Client: The target is a DUF1836 domain-containing protein from Mycoplasmatota.

Target sequence: MDSEIQKWINKIEHIKLPRWEELPDIELYSEQVIHYVNQHLGYIFIDHEDIKDSFVTPSMINNYVKHKIMTPPIKKKYKRSHIAFIITITILKQVGSLNDVQKGIIHLTSVYGKVDAYNTFIDFLEQSLLSAVSELKGKPNITYYSKPVSIDLLPLKTATIAFSSIMLSSYLFSKLDIKNT

Starting minibinder: RKTRRERADERAEEKLLRVLLYLIQADDFDEKDRRRLRREAERIARKASKKIRRRFQRRLNRILRQLRRSRAQ

Structure prediction before any mutation:
């Protein structure tokens, strides 16, 4: 099998994404934030080692601040809450309109608080990625929705499943093109 | 095609969502700045349709409750 996809499978099978309590508890400059996020979450992308692609870029962070999506850093330093926000919005914007993602973040944070909302997002993201690995391995009886969630959490659950599915679908379609050249 | 009213409501909701998104990041603001942002959002909401105003008020009320809980802890 393709060695790149096998490396990804191995990383996801041992997935451990940082929860709120595990995010850096000191304030960081933007370059340090980018390095941290790409180092600790970058491997969730099948082709993350491609030099053209990085999970979070300087321009993404600058746009979040410029367009007043995220509060600005203080003395050029970002807190734990900024890091969690960058992770969350960067992933979710890939599967929903920016307006829908903002509505979801606002709602879930206002109901559960930032810590519980973020940790639940990470839980769902891990579960969705593990399900995608099971699909690749051809395992029977895969269920993305095996555990019921409240109606407030269903948009987050479905969004993380959509993220994993889009990434997997994009990879699988790219494999279909190899034969015709 | 969208009407003029529909386009105006979309712009208003977009602006209101940005203010609400700032307010949920309240760790970065003092009380004075939060009140200023809230007043600005209320001005935008008064000019929006009843539907948009109702959504905004519900969201704002939830945020304010969560912020008070966070401060009490």
């Amino acid at each position: 099998m393709d060695s790149e996809i096998q490396k990804w499978i191995n990383k996801i099978e041992h997935i451990k994404l940082p929860r709120w309590e595990e995010l850096p508890d000191i304030e960081l400059y933007s370059e340090q934030v980018i390095h941290y996020v790409n180092q600790h979450l970058g491997y969730i992308f099948i082709d993350h080692e491609d030099i053209k692609d990085s999970f979070v870029t300087p321009s993404m962070i600058n746009n979040y601040v410029k367009h007043k999506i995220m509060t600005p850093p203080i003395k050029k330093k970002y807190k734990r809450s900024h890091i969690a926000f960058i992770i969350t919005i960067t992933i979710l914007k890939q599967v929903g309109s920016l307006n829908d993602v903002q509505k979801g973040i606002i709602h879930l944070t206002s109901v559960y608080g930032k810590v519980d909302a973020y940790n639940t997002f990470i839980d769902f993201l891990e579960q969705s990625l593990l399900s995608a690995v099971s699909e690749l391995k051809g395992k029977p009886n895969i269920t993305y929705y095996s555990k019921p969630v409240s109606i407030d959490l269903l948009p987050l659950k479905t969004a993380t499943i959509a993220f994993s599915s889009i990434m997997l679908s994009s990879y699988l379609f790219s494999k279909l093109d190899i034969k015709n050249t | 095609r969208k009407t003029r009213r529909e386009r105006a409501d979309e712009r208003a909701e977009e602006k209101l969502l940005r203010v609400l998104l700032y307010l949920i990041q309240a760790d970065d603001f003092d009380e004075k700045d939060r009140r200023r942002l809230r007043r600005e959002a209320e001005r935008i909401a008064r000019k929006a349709s009843k539907k948009i105003r109702r959504r905004f008020q519900r969201r704002l009320n939830r945020i304010l409750r969560q912020l008070r809980r966070s401060r009490a802890q």

Consultant: Every structure and binding outcome here comes from computational prediction, not measurement.

Client: The first round swaps binder leucine 17 to methionine. In helix 1, Leu17 rests against target Lys103 and Ile106. What happens?

Consultant: Predicted binding is essentially unchanged. Met17 covers the same residues, so one hydrophobic chain seems to stand in for another. The starting design remains the baseline.

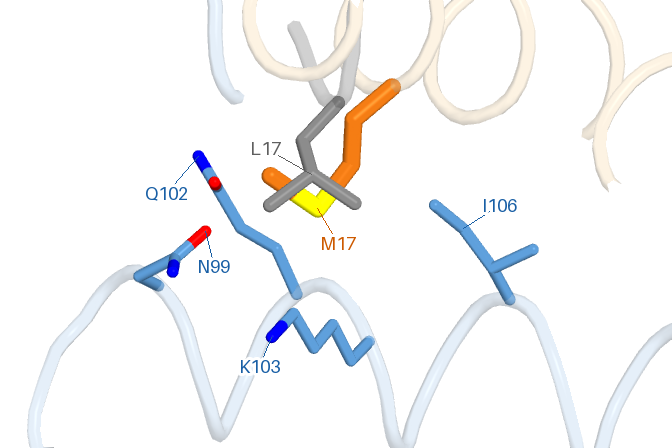
Leucine 17 to methionine near target Gln102, Lys103 and Ile106, with the old side chain gray, the new one orange and the target blue. Each close-up shows one of several predicted models, with close polar atoms joined by dashes; the text goes by what most predictions agree on, which may be fewer bonds.

Client: What about arginine 18 to phenylalanine with glutamine 66 to isoleucine? Arg18 hydrogen-bonds to target Gln102 and the His67 backbone, while Gln66, in helix 3, touches target Ser110 and Gly113.

Consultant: The pair is predicted to be harmful. Phe18 lies against target Lys68 and Gln102 but cannot make arginine's hydrogen bonds, and Ile66 keeps only Ser110. Either loss could be responsible, and neither swap is kept.

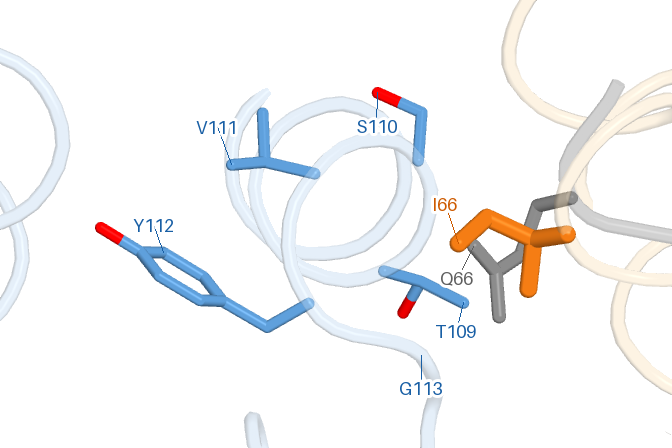
Glutamine 66 to isoleucine near target Ser110 and Gly113.

Client: And isoleucine 63 to leucine? This helix 3 residue only grazes target Ile106 and Ser110.

Consultant: Predicted binding is improved, giving a new baseline. Leu63 settles onto target Thr109 and Ser110, and the backbone of binder Ile24 gains a hydrogen bond to target Lys114. Leucine branches farther from the backbone, which probably fits this surface better.

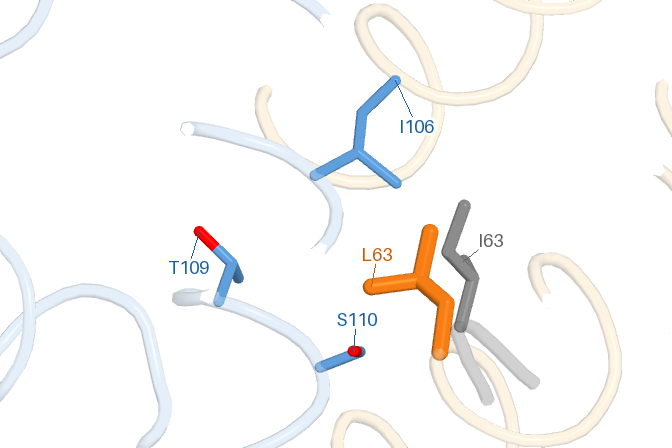
Isoleucine 63 to leucine near target Ile106, Thr109 and Ser110.

Client: With Leu63 in place, how does leucine 17 to methionine fare? Leu17 still meets target Lys103 and Ile106.

Consultant: This time it is predicted to impair binding, so Leu17 stays. Met17 keeps both partners and adds target Gln102, so its contacts don't explain the decline. A swap's effect can evidently depend on the surrounding design.

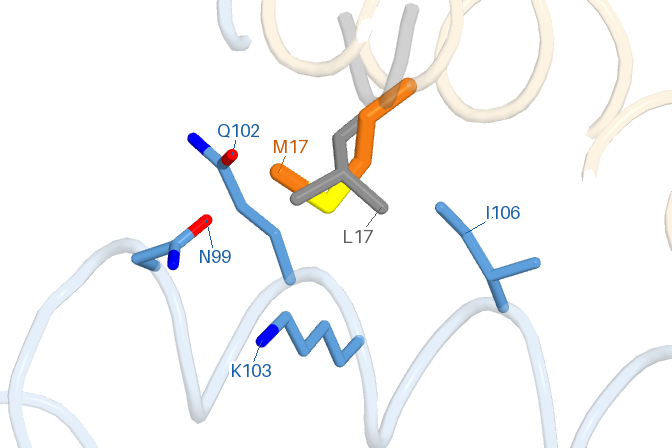
Leucine 17 to methionine near target Gln102, Lys103 and Ile106.

Client: Next is tyrosine 22 to arginine, in helix 1. Tyr22 lies across target Lys68, Met70 and Thr71.

Consultant: That is predicted to be beneficial and joins the baseline. Arg22 preserves the packing and adds a hydrogen bond to the target's Lys68 backbone. A long chain with a polar tip probably suits this loop's exposed backbone. Binder Asp28 also switches its salt bridge from target Lys79 to Lys114.

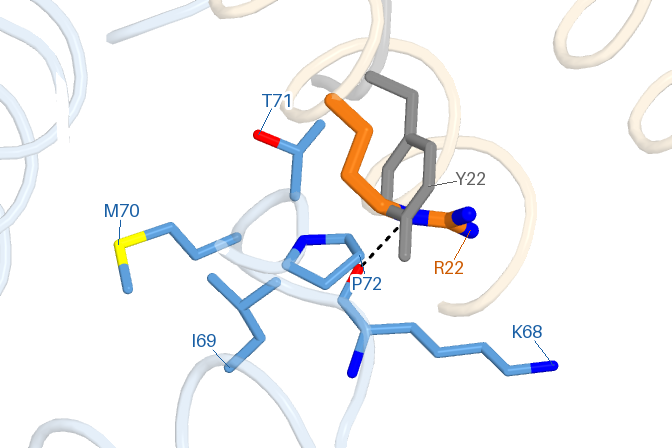
Tyrosine 22 to arginine near target Lys68, Met70 and Thr71.

Client: How about glutamine 25 to threonine? From helix 1, Gln25 hydrogen-bonds to the backbone of target Ile69 and Thr71 and packs against Met70 and Phe85.

Consultant: The swap is predicted to be neutral and is not adopted. Thr25 loses the Ile69 bond but retains the Thr71 bond and the packing, which may be enough in this design.

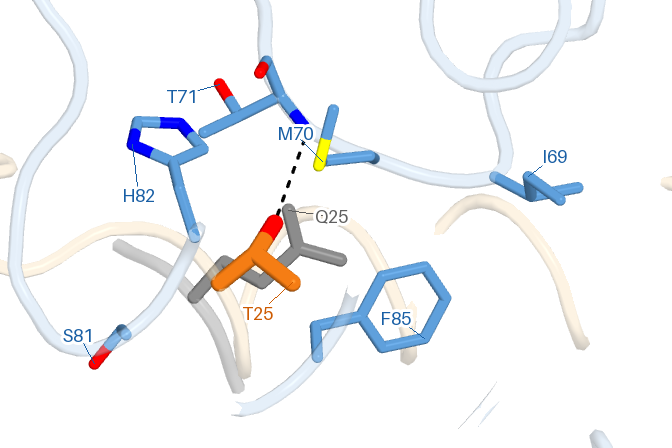
Glutamine 25 to threonine near target Ile69, Met70, Thr71 and Phe85.

Client: What of glutamate 13 to asparagine? Glu13, in helix 1, just brushes target Lys103.

Consultant: It is predicted to be harmless, with no gain, so the baseline stands. Asn13 has no lasting target contact, suggesting that glutamate's charge contributes little.

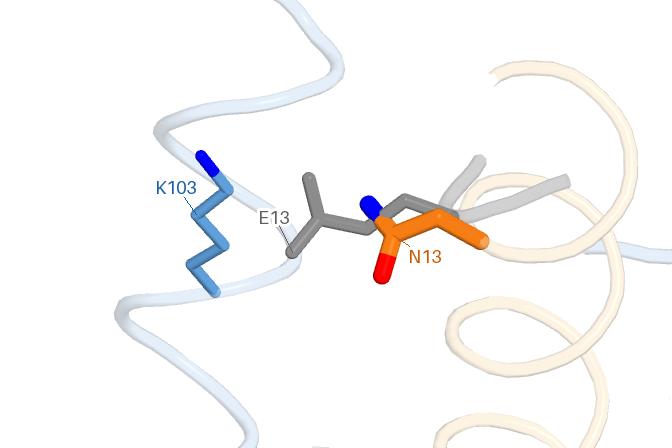
Glutamate 13 to asparagine near target Lys103.

Client: Arg59, in binder helix 3, sits near target Lys103, another positive charge. What does arginine 59 to tyrosine do?

Consultant: That design is predicted to bind worse, and Arg59 stays. Tyr59 packs against target Ile106, His107 and Ser110 and hydrogen-bonds to His107, but binder Asp28 loses its salt bridge to target Lys114. The local gains may come at the expense of fit elsewhere.

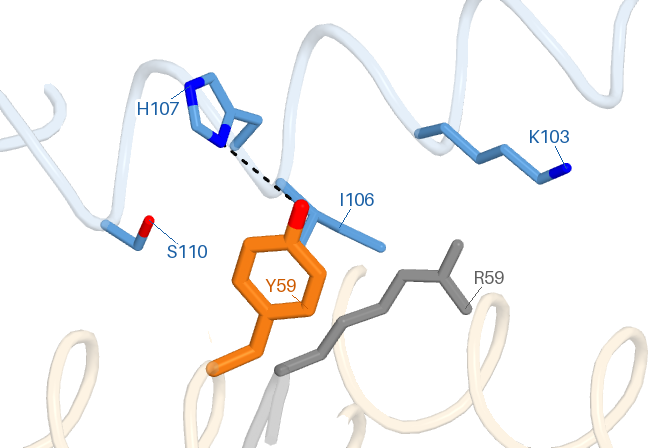
Arginine 59 to tyrosine near target Lys103, Ile106, His107 and Ser110.

Client: Now take glutamate 14 to serine with aspartate 28 to glutamate. Glu14 skims target Gln102, and Asp28, in the loop after helix 1, pairs with target Lys114.

Consultant: Together they leave predicted binding unchanged, and the baseline holds. Ser14 only grazes target Asn99 and Gln102, while Glu28 finds no steady partner. The salt bridge thus looks dispensable, unless Ser14 compensates, so its loss may not explain the Tyr59 result.

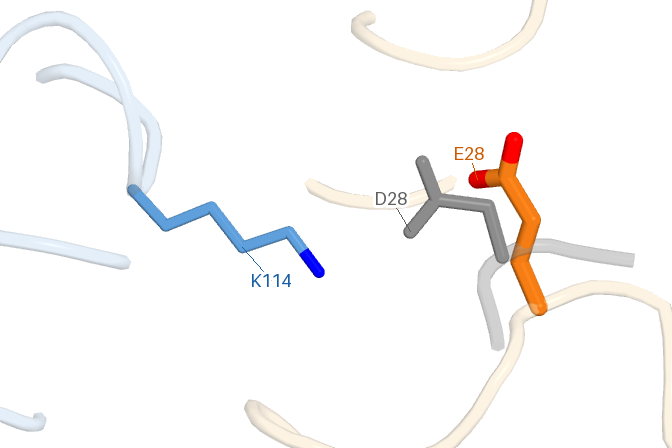
Aspartate 28 to glutamate near target Lys114.

Client: And glutamate 13 to valine, at that light contact with target Lys103?

Consultant: It is predicted to be severely deleterious and is dropped. The binder no longer has a reliable modelled placement, so no new contacts can be read. Since asparagine was tolerated, lost charge is an unlikely cause. A hydrophobic, beta-branched residue may suit this helix position poorly, but that is conjecture.

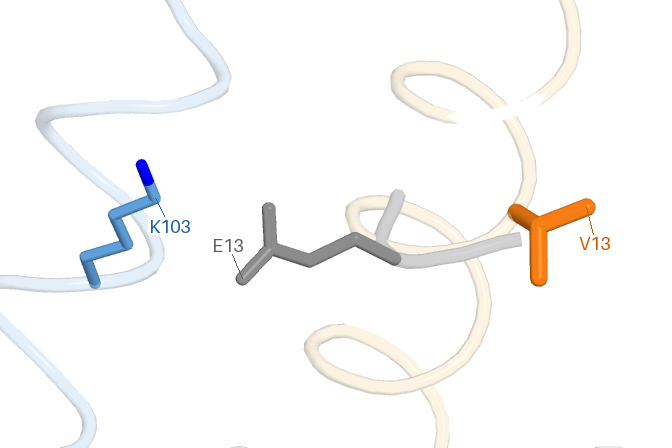
Glutamate 13 to valine near target Lys103, with the variant overlaid on the baseline's pose.

Client: What about aspartate 27 to tyrosine with serine 70 to glutamate? Asp27, ending helix 1, forms a salt bridge with target Lys79. Ser70, in helix 3, has no steady target contact.

Consultant: The combination is predicted to be helpful, and both enter the baseline. Tyr27 makes no lasting contact. Glu70 packs on target Gly113 and Lys114, hydrogen-bonds to the backbone of Lys114 and Val115, and forms a salt bridge with Lys114. A carboxylate suits those backbone amides and the positive charge, though neither swap appears alone, so credit cannot be assigned.

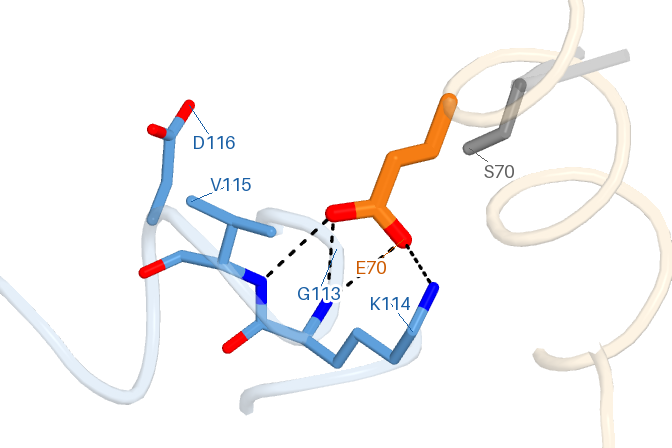
Serine 70 to glutamate near target Gly113, Lys114 and Val115.

Client: Then alanine 26 to leucine? Ala26, in helix 1, hardly reaches target Thr71.

Consultant: Predicted binding is reduced, so alanine stays. Leu26 packs on Thr71, but binder Leu21 leaves target Ile69 and Phe85 and gains Ile106. The extra bulk may nudge the helix off that hydrophobic patch.

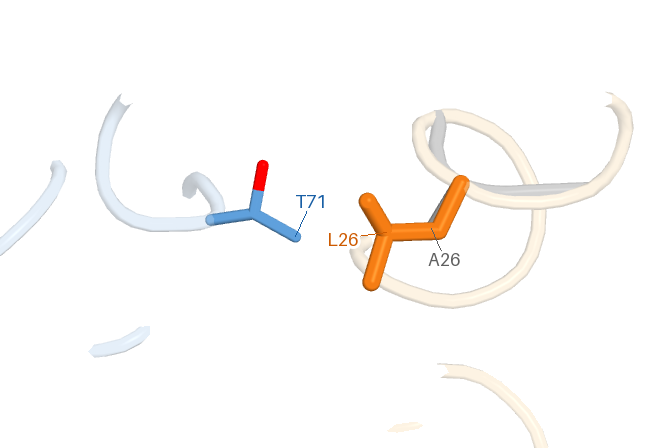
Alanine 26 to leucine near target Thr71.

Client: How does arginine 59 to glutamate fare, given Arg59's like charge beside target Lys103?

Consultant: It is predicted to bind far worse and is discarded. Glu59 forms no steady contact, even with Lys103, and binder Leu21 loses target Ile69. With tyrosine also unfavorable, arginine may support the binder's shape or placement in a way its contacts don't reveal.

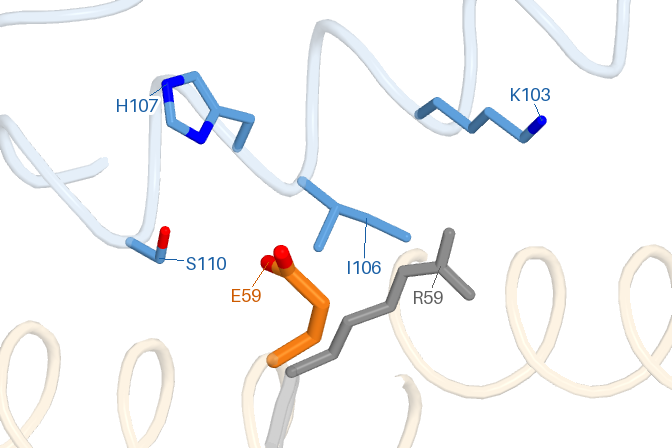
Arginine 59 to glutamate near target Lys103, Ile106, His107 and Ser110.

Client: What if leucine 17 to methionine accompanies glutamine 25 to threonine? Leu17 touches target Lys103 and Ile106, while Gln25 bonds to the target's Ile69 and Thr71 backbone and packs on Met70 and Phe85.

Consultant: The pair is predicted to be deleterious, leaving the baseline as it is. Met17 keeps its partners. Thr25 adds a bond to Thr71 but loses Ile69, and binder Glu70 loses its salt bridge to target Lys114. Met17 has already been unfavorable once, yet either swap could contribute here.

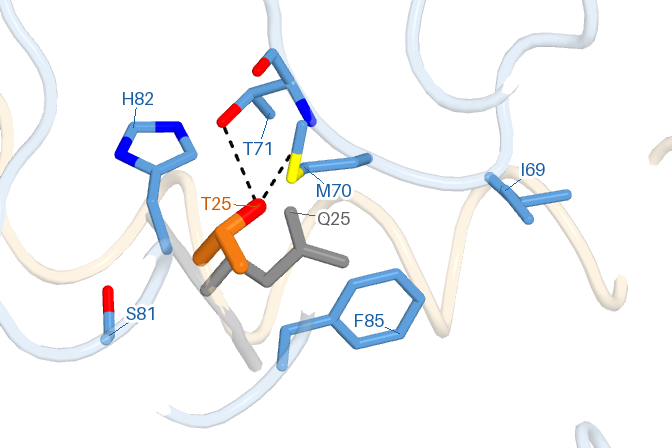
Glutamine 25 to threonine near target Ile69, Met70, Thr71 and Phe85.

Client: And phenylalanine 29 to asparagine? This binder loop residue lies against target Ile74, Lys79 and His82.

Consultant: Predicted binding is about the same, so Phe29 stays. Asn29 trades the packing for a hydrogen bond to Lys79, suggesting that this spot accepts either chemistry.

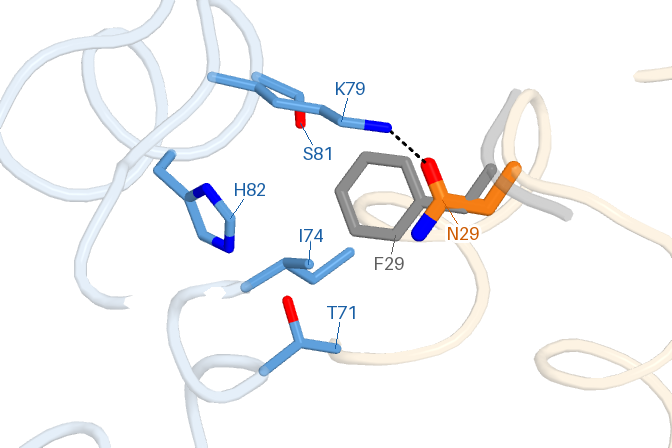
Phenylalanine 29 to asparagine near target Ile74, Lys79 and His82.

Client: Which design is best overall?

Consultant: The baseline carrying Arg22, Tyr27, Leu63 and Glu70. It is predicted to bind far better than the start, with a confidently modelled interface.

Final sequence: RKTRRERADERAEEKLLRVLLRLIQAYDFDEKDRRRLRREAERIARKASKKIRRRFQRRLNRLLRQLRRERAQ

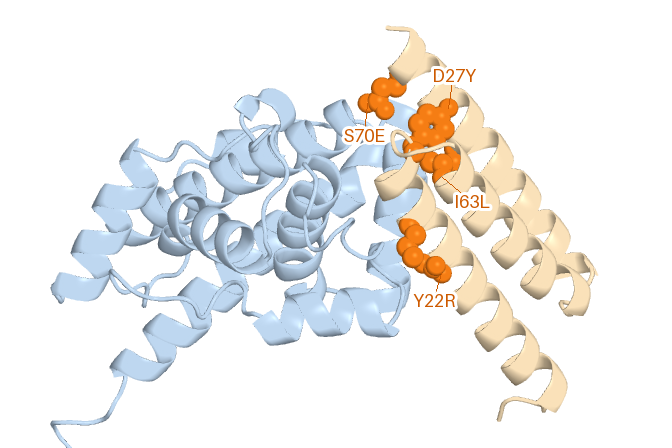
The final complex, with the target pale blue, the binder pale orange and side chains that differ from the start as orange spheres.

Client: So what does this target want from a binder?

Consultant: The predictions favor a hydrophobic face on binder helix 1, where Leu17, Leu20, Leu21 and Ile24 cover a patch including target Ile69, Phe85, Ile105 and Ile106, though only position 17 is probed directly. Beside it, they favor long hydrogen-bond donors, binder Arg18, Arg22 and Gln25, reaching the target backbone from His67 to Thr71.

In binder helix 3, they favor leucine at 63 against target Thr109 and Ser110, arginine at 59 despite its like-charged neighbor, and probably glutamate at 70 by target Lys114, a gain seen only alongside Tyr27. Binder loop positions 28 and 29 look more tolerant.

They disfavor valine at binder position 13, methionine at 17 in the later designs, leucine's bulk at 26, tyrosine or glutamate at 59, and Phe18 combined with Ile66. Added contacts alone do not ensure better predicted binding, particularly when existing ones slip.